Researcher: The target is a HigA family addiction module antidote protein from Bacteroidota: MGKARRSQTDIALHPGEIIMDELEARAIMKSAFAEQLGMKPGHFSELLHCKRNVSAATAIKLEDLLGIKAEYWLRVQVYYDLFMERNKKMSLA

The starting minibinder is: SKAVQRMLDAMIYVLELSPYVGDEGMKRVNALIRKYRVIRDEIRRVRKMAEDGVDPKKVEKIRKKLEKKIIKFAKEAEKFVAEALEELARQ

The predicted pose of the binder on its target:
């Protein structure tokens, strides 16, 4: 017995923030990485600025290119989406 | 750099564990995320200084101070991860 019933995350991190941080740490140019992902520069910019979600296909490419599991990217995305939706109810209430 | 990568690796585990840590653990996760964002902003500021041609000796001095801050933070995050994993193992 004894894990917490359900922990509501307070995290606002989008996968795009983490991708940006990884590229900067590795000195990878955004344009070069967008090309490796097969993503239009505008769509990649939207991803890095948290306006576009990571798809399963993109998550797999991120794993291949960065060595960080696809599942991690998708979990971060889910927690971000839930956080945003939960904070939306506070705004509407 | 190795310090930045160490910090980023630790934050991956912090975020991975966050759904499982309870209310008190979540407060610590949120504090770690806030510190992480501050440090990220400092890293970006230093890189911009270098790109803008600020005196290389000044930039390097600031970079070395920041590296120590990053290592200290990475150790804090790693300690949280270790404590959280140990607590989950007891459940």
């Amino acid at each position: 017995m004894g894990k917490a019933r359900r922990s509501q995350t307070d995290i606002a991190l989008h996968p795009g923030e983490i991708i940006m941080d990884e590229l900067e740490a590795r000195a990878i140019m955004k344009s070069a990485f967008a090309e490796q992902l097969g993503m239009k520069p505008g769509h990649f910019s939207e991803l890095l600025h948290c306006k576009r979600n990571v798809s399963a296909a993109t998550a797999i490419k991120l794993e291949d290119l960065l060595g960080i599991k696809a599942e991690y990217w998708l979990r971060v995305q889910v927690y971000y989406d839930l956080f945003m939706e939960r904070n939306k109810k506070m705004s509407l209430a | 750099s190795k310090a930045v990568q160490r910090m980023l690796d630790a934050m991956i585990y912090v975020l991975e564990l966050s759904p499982y840590v309870g209310d008190e653990g979540m407060k610590r996760v949120n504090a770690l995320i806030r510190k992480y964002r501050v440090i990220r902003d400092e890293i970006r500021r230093v890189r911009k200084m270098a790109e803008d041609g600020v005196d290389p000796k000044k930039v390097e001095k600031i970079r070395k101070k920041l590296e120590k801050k990053i290592i200290k933070f990475a150790k804090e995050a790693e300690k949280f991860v270790a404590e959280a994993l140990e607590e989950l193992a007891r459940q």

Modeller: Every structure and binding outcome here is computed, and none is measured.

Researcher: How does Val4Leu+Arg44Tyr in the binder change affinity for the target?

Modeller: It lowers predicted affinity, so the starting design remains the current lead. Binder Val4, on helix 1, only grazes target Ala25, while Arg44, on helix 2, forms salt bridges with target Asp21 and Glu24. The variant has no reliable pose. Losing that positive charge is a plausible cause, but the two mutations cannot be judged separately.

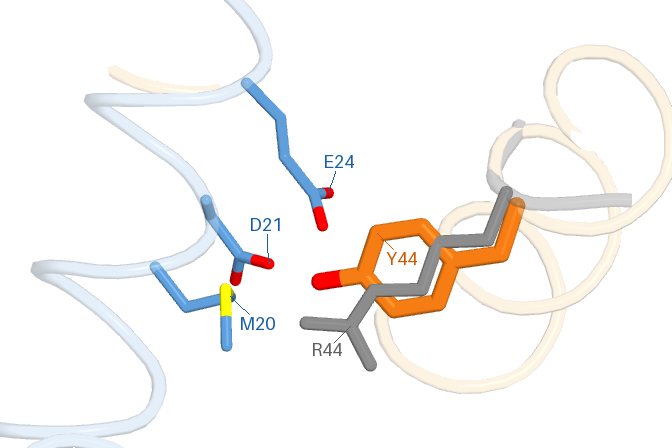
Arg44Tyr laid onto the earlier pose, with the old side chain gray, the new one orange, and target Met20, Asp21 and Glu24 blue. These views use one predicted model apiece and draw its polar contacts as dashes; the text goes by what most predictions agree on, which may be fewer bonds.

Researcher: In the model, does Tyr36Arg tighten or loosen the complex?

Modeller: It loosens the modelled complex greatly and is dropped. On binder helix 2, Tyr36 rests against target Leu13 and hydrogen-bonds to target Asp21. Arginine could in principle pair with the acid, but the variant cannot be placed with confidence, suggesting that the ring's fit matters.

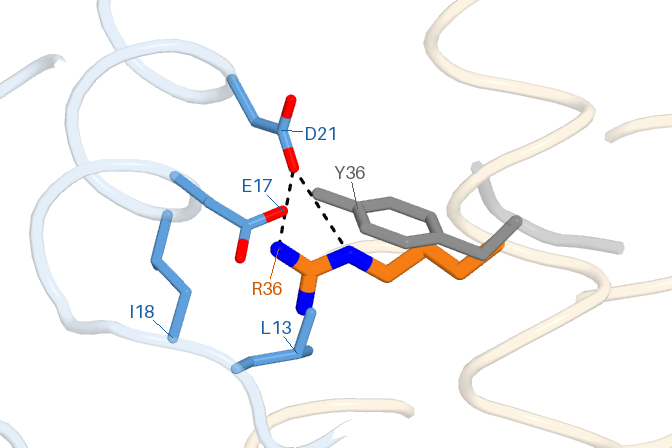
Tyr36Arg beside target Leu13, Glu17, Ile18 and Asp21.

Researcher: What consequence does Leu8Arg+Gly22Glu have for binding?

Modeller: Predicted binding becomes much weaker, and neither mutation is kept. Binder Leu8, on helix 1, lies against target Asp21 and Glu22, while binder Gly22 sits in a loop with no stable target contact. The new pose is uncertain. Either disturbed packing or the loss of a flexible glycine could be responsible.

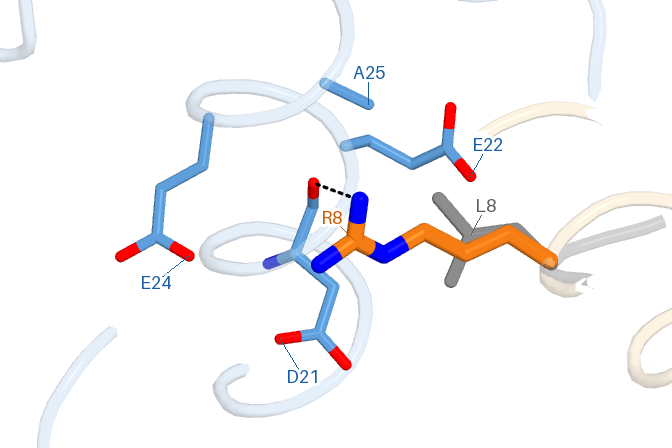
Leu8Arg near target Asp21, Glu22, Glu24 and Ala25.

Researcher: Would you expect Ile12Arg to loosen the binder's hold?

Modeller: No, the predicted hold is much tighter, and this becomes the current lead. Ile12, on binder helix 1, packs against target Ile68 and Tyr72. Arginine preserves both contacts and adds a salt bridge to target Glu22. Its long hydrocarbon stem apparently substitutes for isoleucine while its charged tip reaches the acid.

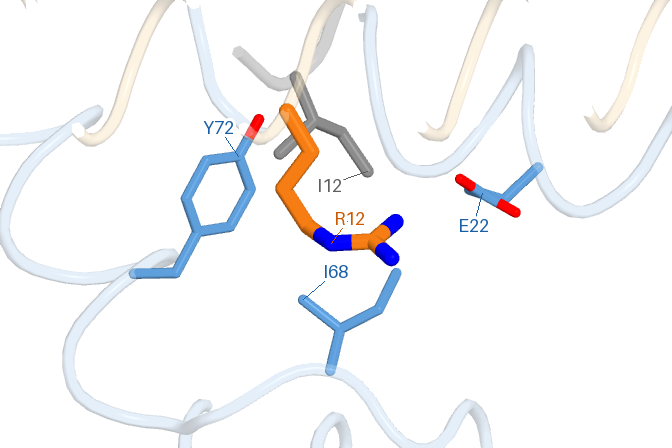
Ile12Arg with target Glu22, Ile68 and Tyr72.

Researcher: How does Leu8Arg+Arg37Asn change affinity?

Modeller: It sharply lowers predicted affinity, so the current lead stands. Besides replacing the leucine against target Asp21 and Glu22, this removes a helix 2 arginine that bonds to the target's Ala12 backbone and pairs with its Glu17. Asparagine is shorter and uncharged, but with two mutations and no dependable pose, the cause stays unresolved.

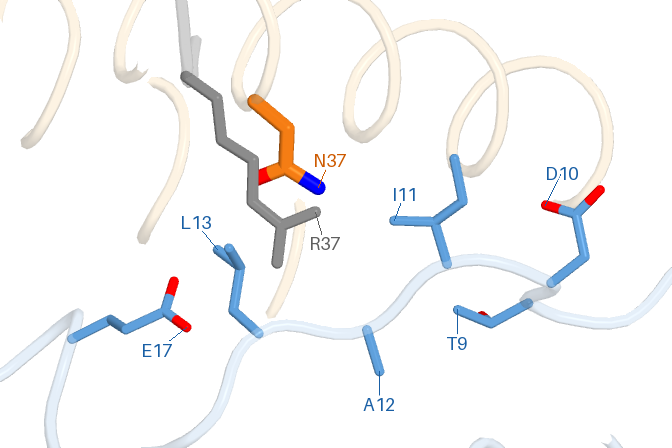
Arg37Asn alongside target Thr9 through Leu13 and Glu17.

Researcher: Does Arg34Asp tighten or loosen the complex?

Modeller: It tightens the modelled complex and is carried forward. Arg34, on binder helix 2, only brushes target Asp10, and aspartate makes no lasting contact. Binder Met26 gains packing against target Ile11, but binder Ile33 loses target Ile11 and Leu13, and binder Tyr36 also loses that leucine. These contacts do not explain the gain.

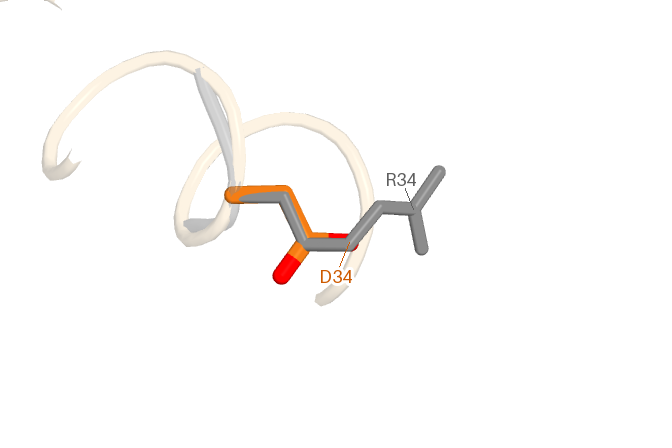
Arg34Asp with the old binder laid onto the new pose and no target residue close enough to draw.

Researcher: What does Arg12Leu do to binding?

Modeller: Binding is predicted to become far weaker, so Arg12 stays. Leucine might cover target Ile68 and Tyr72, but it cannot replace the salt bridge to target Glu22, and no trustworthy pose emerges. Both isoleucine and leucine trail arginine, which suggests that this site rewards reach and charge as well as nonpolar surface.

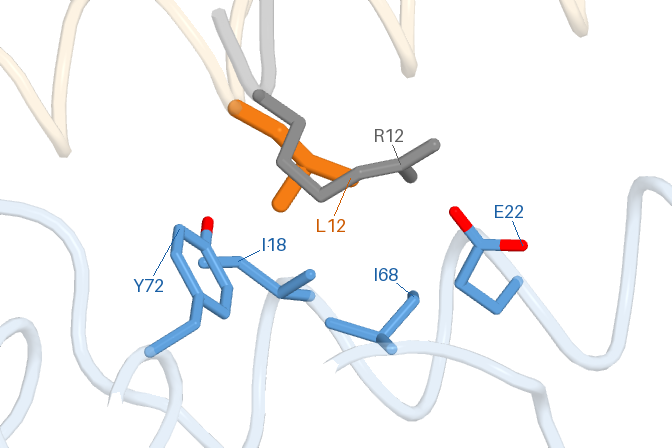
Arg12Leu among target Ile18, Glu22, Ile68 and Tyr72.

Researcher: Would you expect Leu8Tyr to loosen the hold?

Modeller: Yes, the predicted hold loosens greatly, and leucine is retained. Tyrosine still meets target Asp21 but trades target Glu22 for Ala25, which binder Val4 no longer packs against. The ring may be too bulky to let this part of helix 1 sit as before.

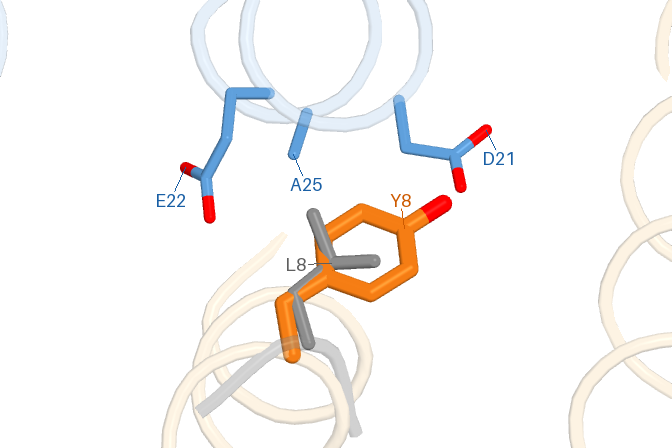
Leu8Tyr beside target Asp21, Glu22 and Ala25.

Researcher: How does Pro19Gln affect affinity?

Modeller: It leaves predicted affinity about the same, and the current lead is unchanged. Pro19, on binder helix 1, rests on target Tyr79, whereas glutamine only skims target Arg75 and Tyr79. Binder Val4 also loses its packing with target Ala25. The proline's contact therefore seems dispensable.

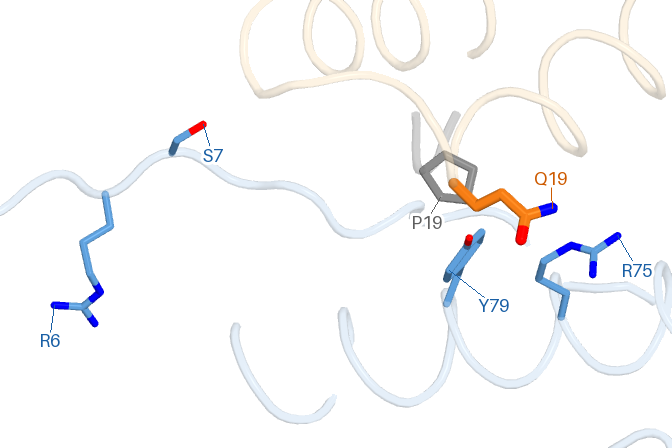
Pro19Gln near target Arg6, Ser7, Arg75 and Tyr79.

Researcher: In the model, is the complex tighter or looser with Ser18Arg?

Modeller: The modelled complex is tighter, making this the current lead. Ser18, on binder helix 1, hardly reaches target Ile11 and Tyr79, while arginine packs against that tyrosine, a common partnership with aromatic rings. The pose also shifts: binder Ile33 regains target Leu13, while binder Pro19, Met26 and Arg37 lose target Tyr79, Ile11 and the Ala12 backbone, respectively. The benefit may reflect both the new contact and the repositioning.

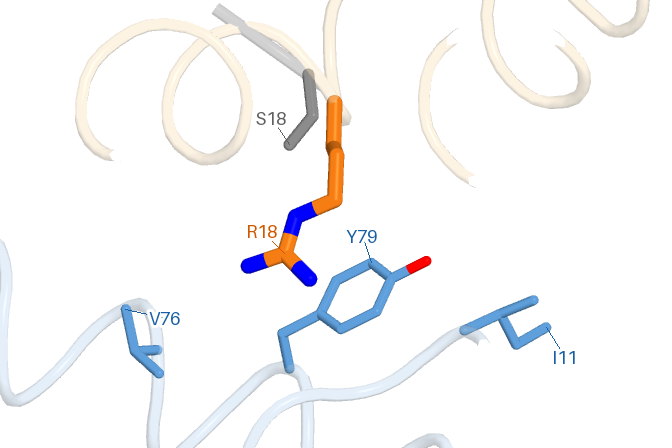
Ser18Arg with target Ile11, Val76 and Tyr79.

Researcher: What consequence does Leu15Gly have?

Modeller: Predicted binding becomes much weaker, so it is dropped. Leu15, on binder helix 1, lies against target Leu13, and glycine has no side chain to do so. Binder Arg18 and Arg37 gain hydrogen bonds to target Tyr79 and the Asp10 backbone, respectively, but apparently cannot make up for the missing packing. Glycine may also destabilize the helix.

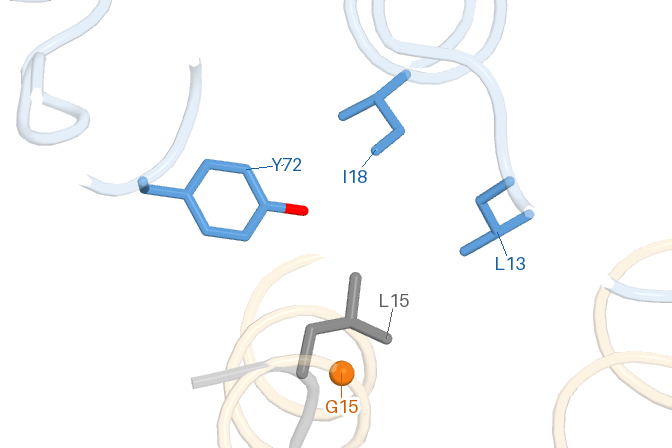
Leu15Gly near target Leu13, Ile18 and Tyr72.

Researcher: Would you expect Asp34Arg+Arg37Lys to loosen the hold?

Modeller: No, the predicted hold tightens, and both enter the current lead. The binder's restored Arg34 packs against target Asp10 and Ile11 and forms a salt bridge with that aspartate, despite the nearby positive charge of target Arg6. Binder Lys37 keeps the bridge to target Glu17, and adds packing against the target's Asp10 and Leu13 and hydrogen bonds to its Thr9 and Ala12 backbone. Binder Ser1 also gains a backbone hydrogen bond with target Ala25. Since removing Arg34 helps in an earlier round, its value may depend on its surroundings, but neither mutation is isolated here.

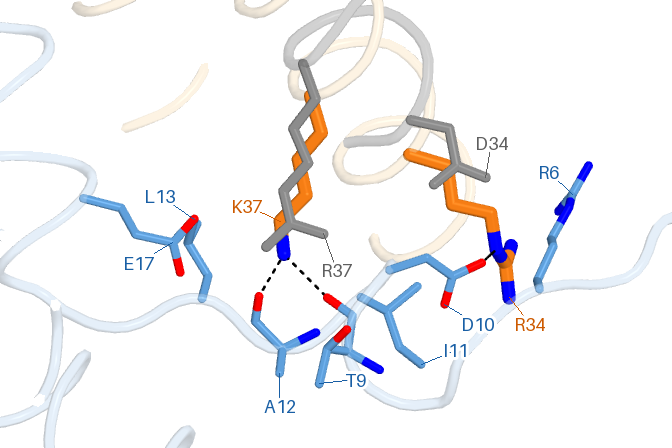
Asp34Arg+Arg37Lys alongside target Arg6, Thr9 through Leu13, and Glu17.

Researcher: How does Leu15Tyr change affinity?

Modeller: It lowers predicted affinity, so leucine stays. In the current lead, Leu15 contacts target Leu13 and Tyr72. Tyrosine keeps the former, bonds to its backbone, and exchanges the latter for target Val76. Binder Asn30 swaps packing against target Ile11 for a bond to its backbone and engages target Asp10, where binder Arg34 loses packing. Together with the glycine result, this suggests that a medium-sized nonpolar side chain matters more than extra hydrogen bonds.

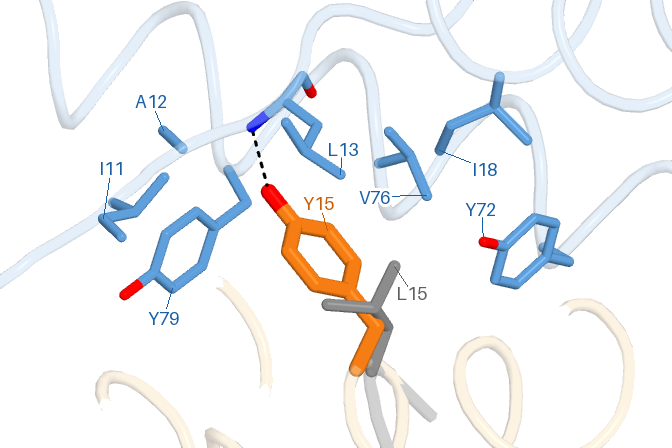
Leu15Tyr among target residues including Leu13, Tyr72 and Val76.

Researcher: Does Gln5Arg tighten or loosen the complex?

Modeller: Neither; the modelled complex is about as tight, and Gln5 stays. On binder helix 1, its hydrogen bond to target Glu22 becomes a salt bridge, but the arginine also approaches positively charged target Arg26. Binder Asp9 is no longer close to target Glu22, while binder Ser1 and Val4 lose their contacts with target Ala25. The gains and costs may cancel.

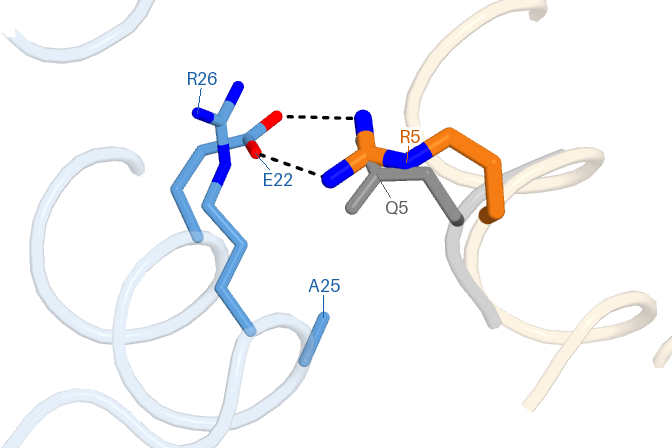
Gln5Arg beside target Glu22, Ala25 and Arg26.

Researcher: What does Ile33Glu do to binding?

Modeller: Predicted binding becomes weaker, and the current lead stands. Ile33, on binder helix 2, sits against target Ile11, whereas glutamate only grazes target Ile11, Ala12 and Leu13. Binder Leu15 also loses target Leu13, and binder Lys37 loses its bond to the target's Thr9 backbone. A carboxylate probably suits this nonpolar stretch of loop poorly.

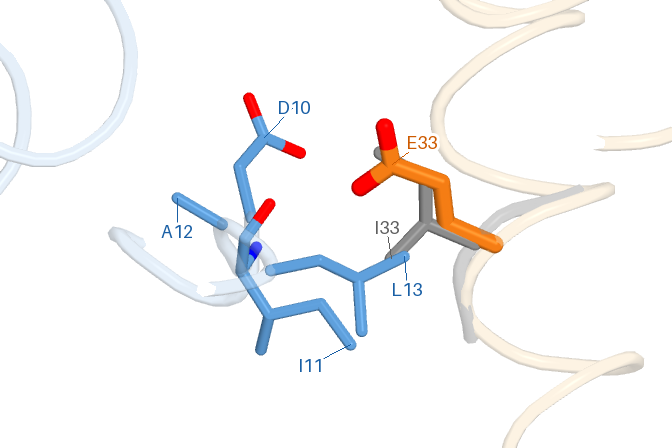
Ile33Glu near target Asp10, Ile11, Ala12 and Leu13.

Researcher: Would you expect Arg18Gln to loosen the hold?

Modeller: Yes, the predicted hold is far looser, so arginine is kept. Binder Arg18 lies against target Tyr79, which glutamine scarcely reaches. As serine also falls short, arginine's length and flat, charged tip seem to be what suits this ring.

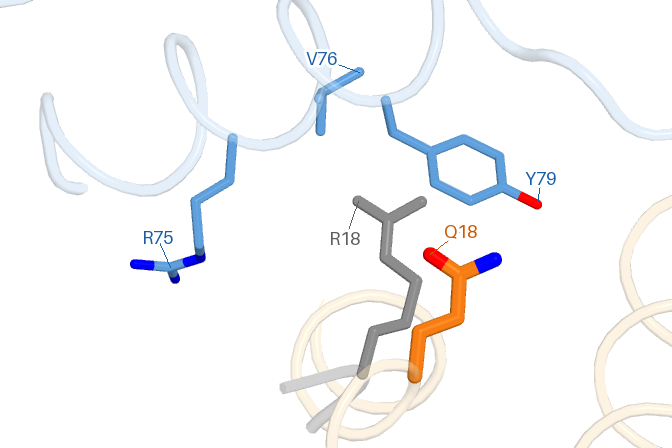
Arg18Gln with target Arg75, Val76 and Tyr79.

Researcher: Which design ranks best overall?

Modeller: The one carrying Ile12Arg+Ser18Arg+Arg37Lys, with position 34 back at its original arginine. It has a confidently modelled interface and is predicted to bind far better than the start. Its sequence is: SKAVQRMLDAMRYVLELRPYVGDEGMKRVNALIRKYKVIRDEIRRVRKMAEDGVDPKKVEKIRKKLEKKIIKFAKEAEKFVAEALEELARQ

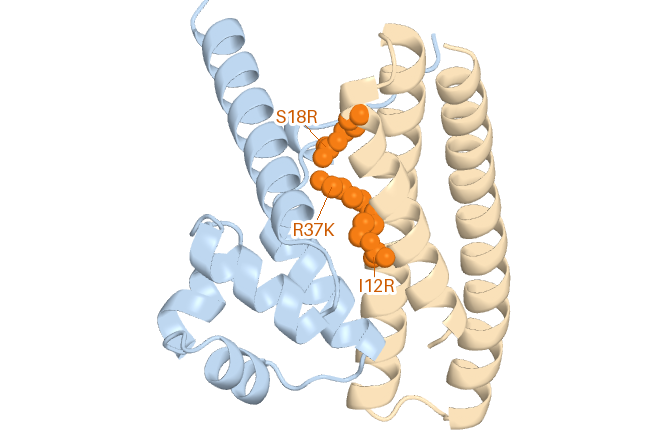
The whole final complex, with the target pale blue, the binder pale orange, and side chains that differ from the start as orange spheres.

Researcher: What does this target want from a binder?

Modeller: On binder helix 1, the predictions favor arginine at 12, against target Ile68 and Tyr72, and at 18, against target Tyr79. Arg12 can also reach target Glu22, although that bridge is absent from the final model. They favor leucine at binder positions 8 and 15, with Leu15 joining helix 2 residues Ile33 and Tyr36 to cover the target's Ile11 and Leu13.

Along helix 2, the favored design meets the target's Asp10, Glu17, Asp21 and Glu24 with positive side chains: Arg34, Lys37, Arg40, Arg44 and Arg47. The first two are supported as a pair, and the others mainly by their modelled contacts.

The predictions disfavor tyrosine at binder positions 8 and 15, glycine at 15, purely nonpolar side chains at 12, shorter polar ones at 18, glutamate at 33 and arginine at 36. Even on this acidic surface, added positive charge seems to help most where the side chain also packs well.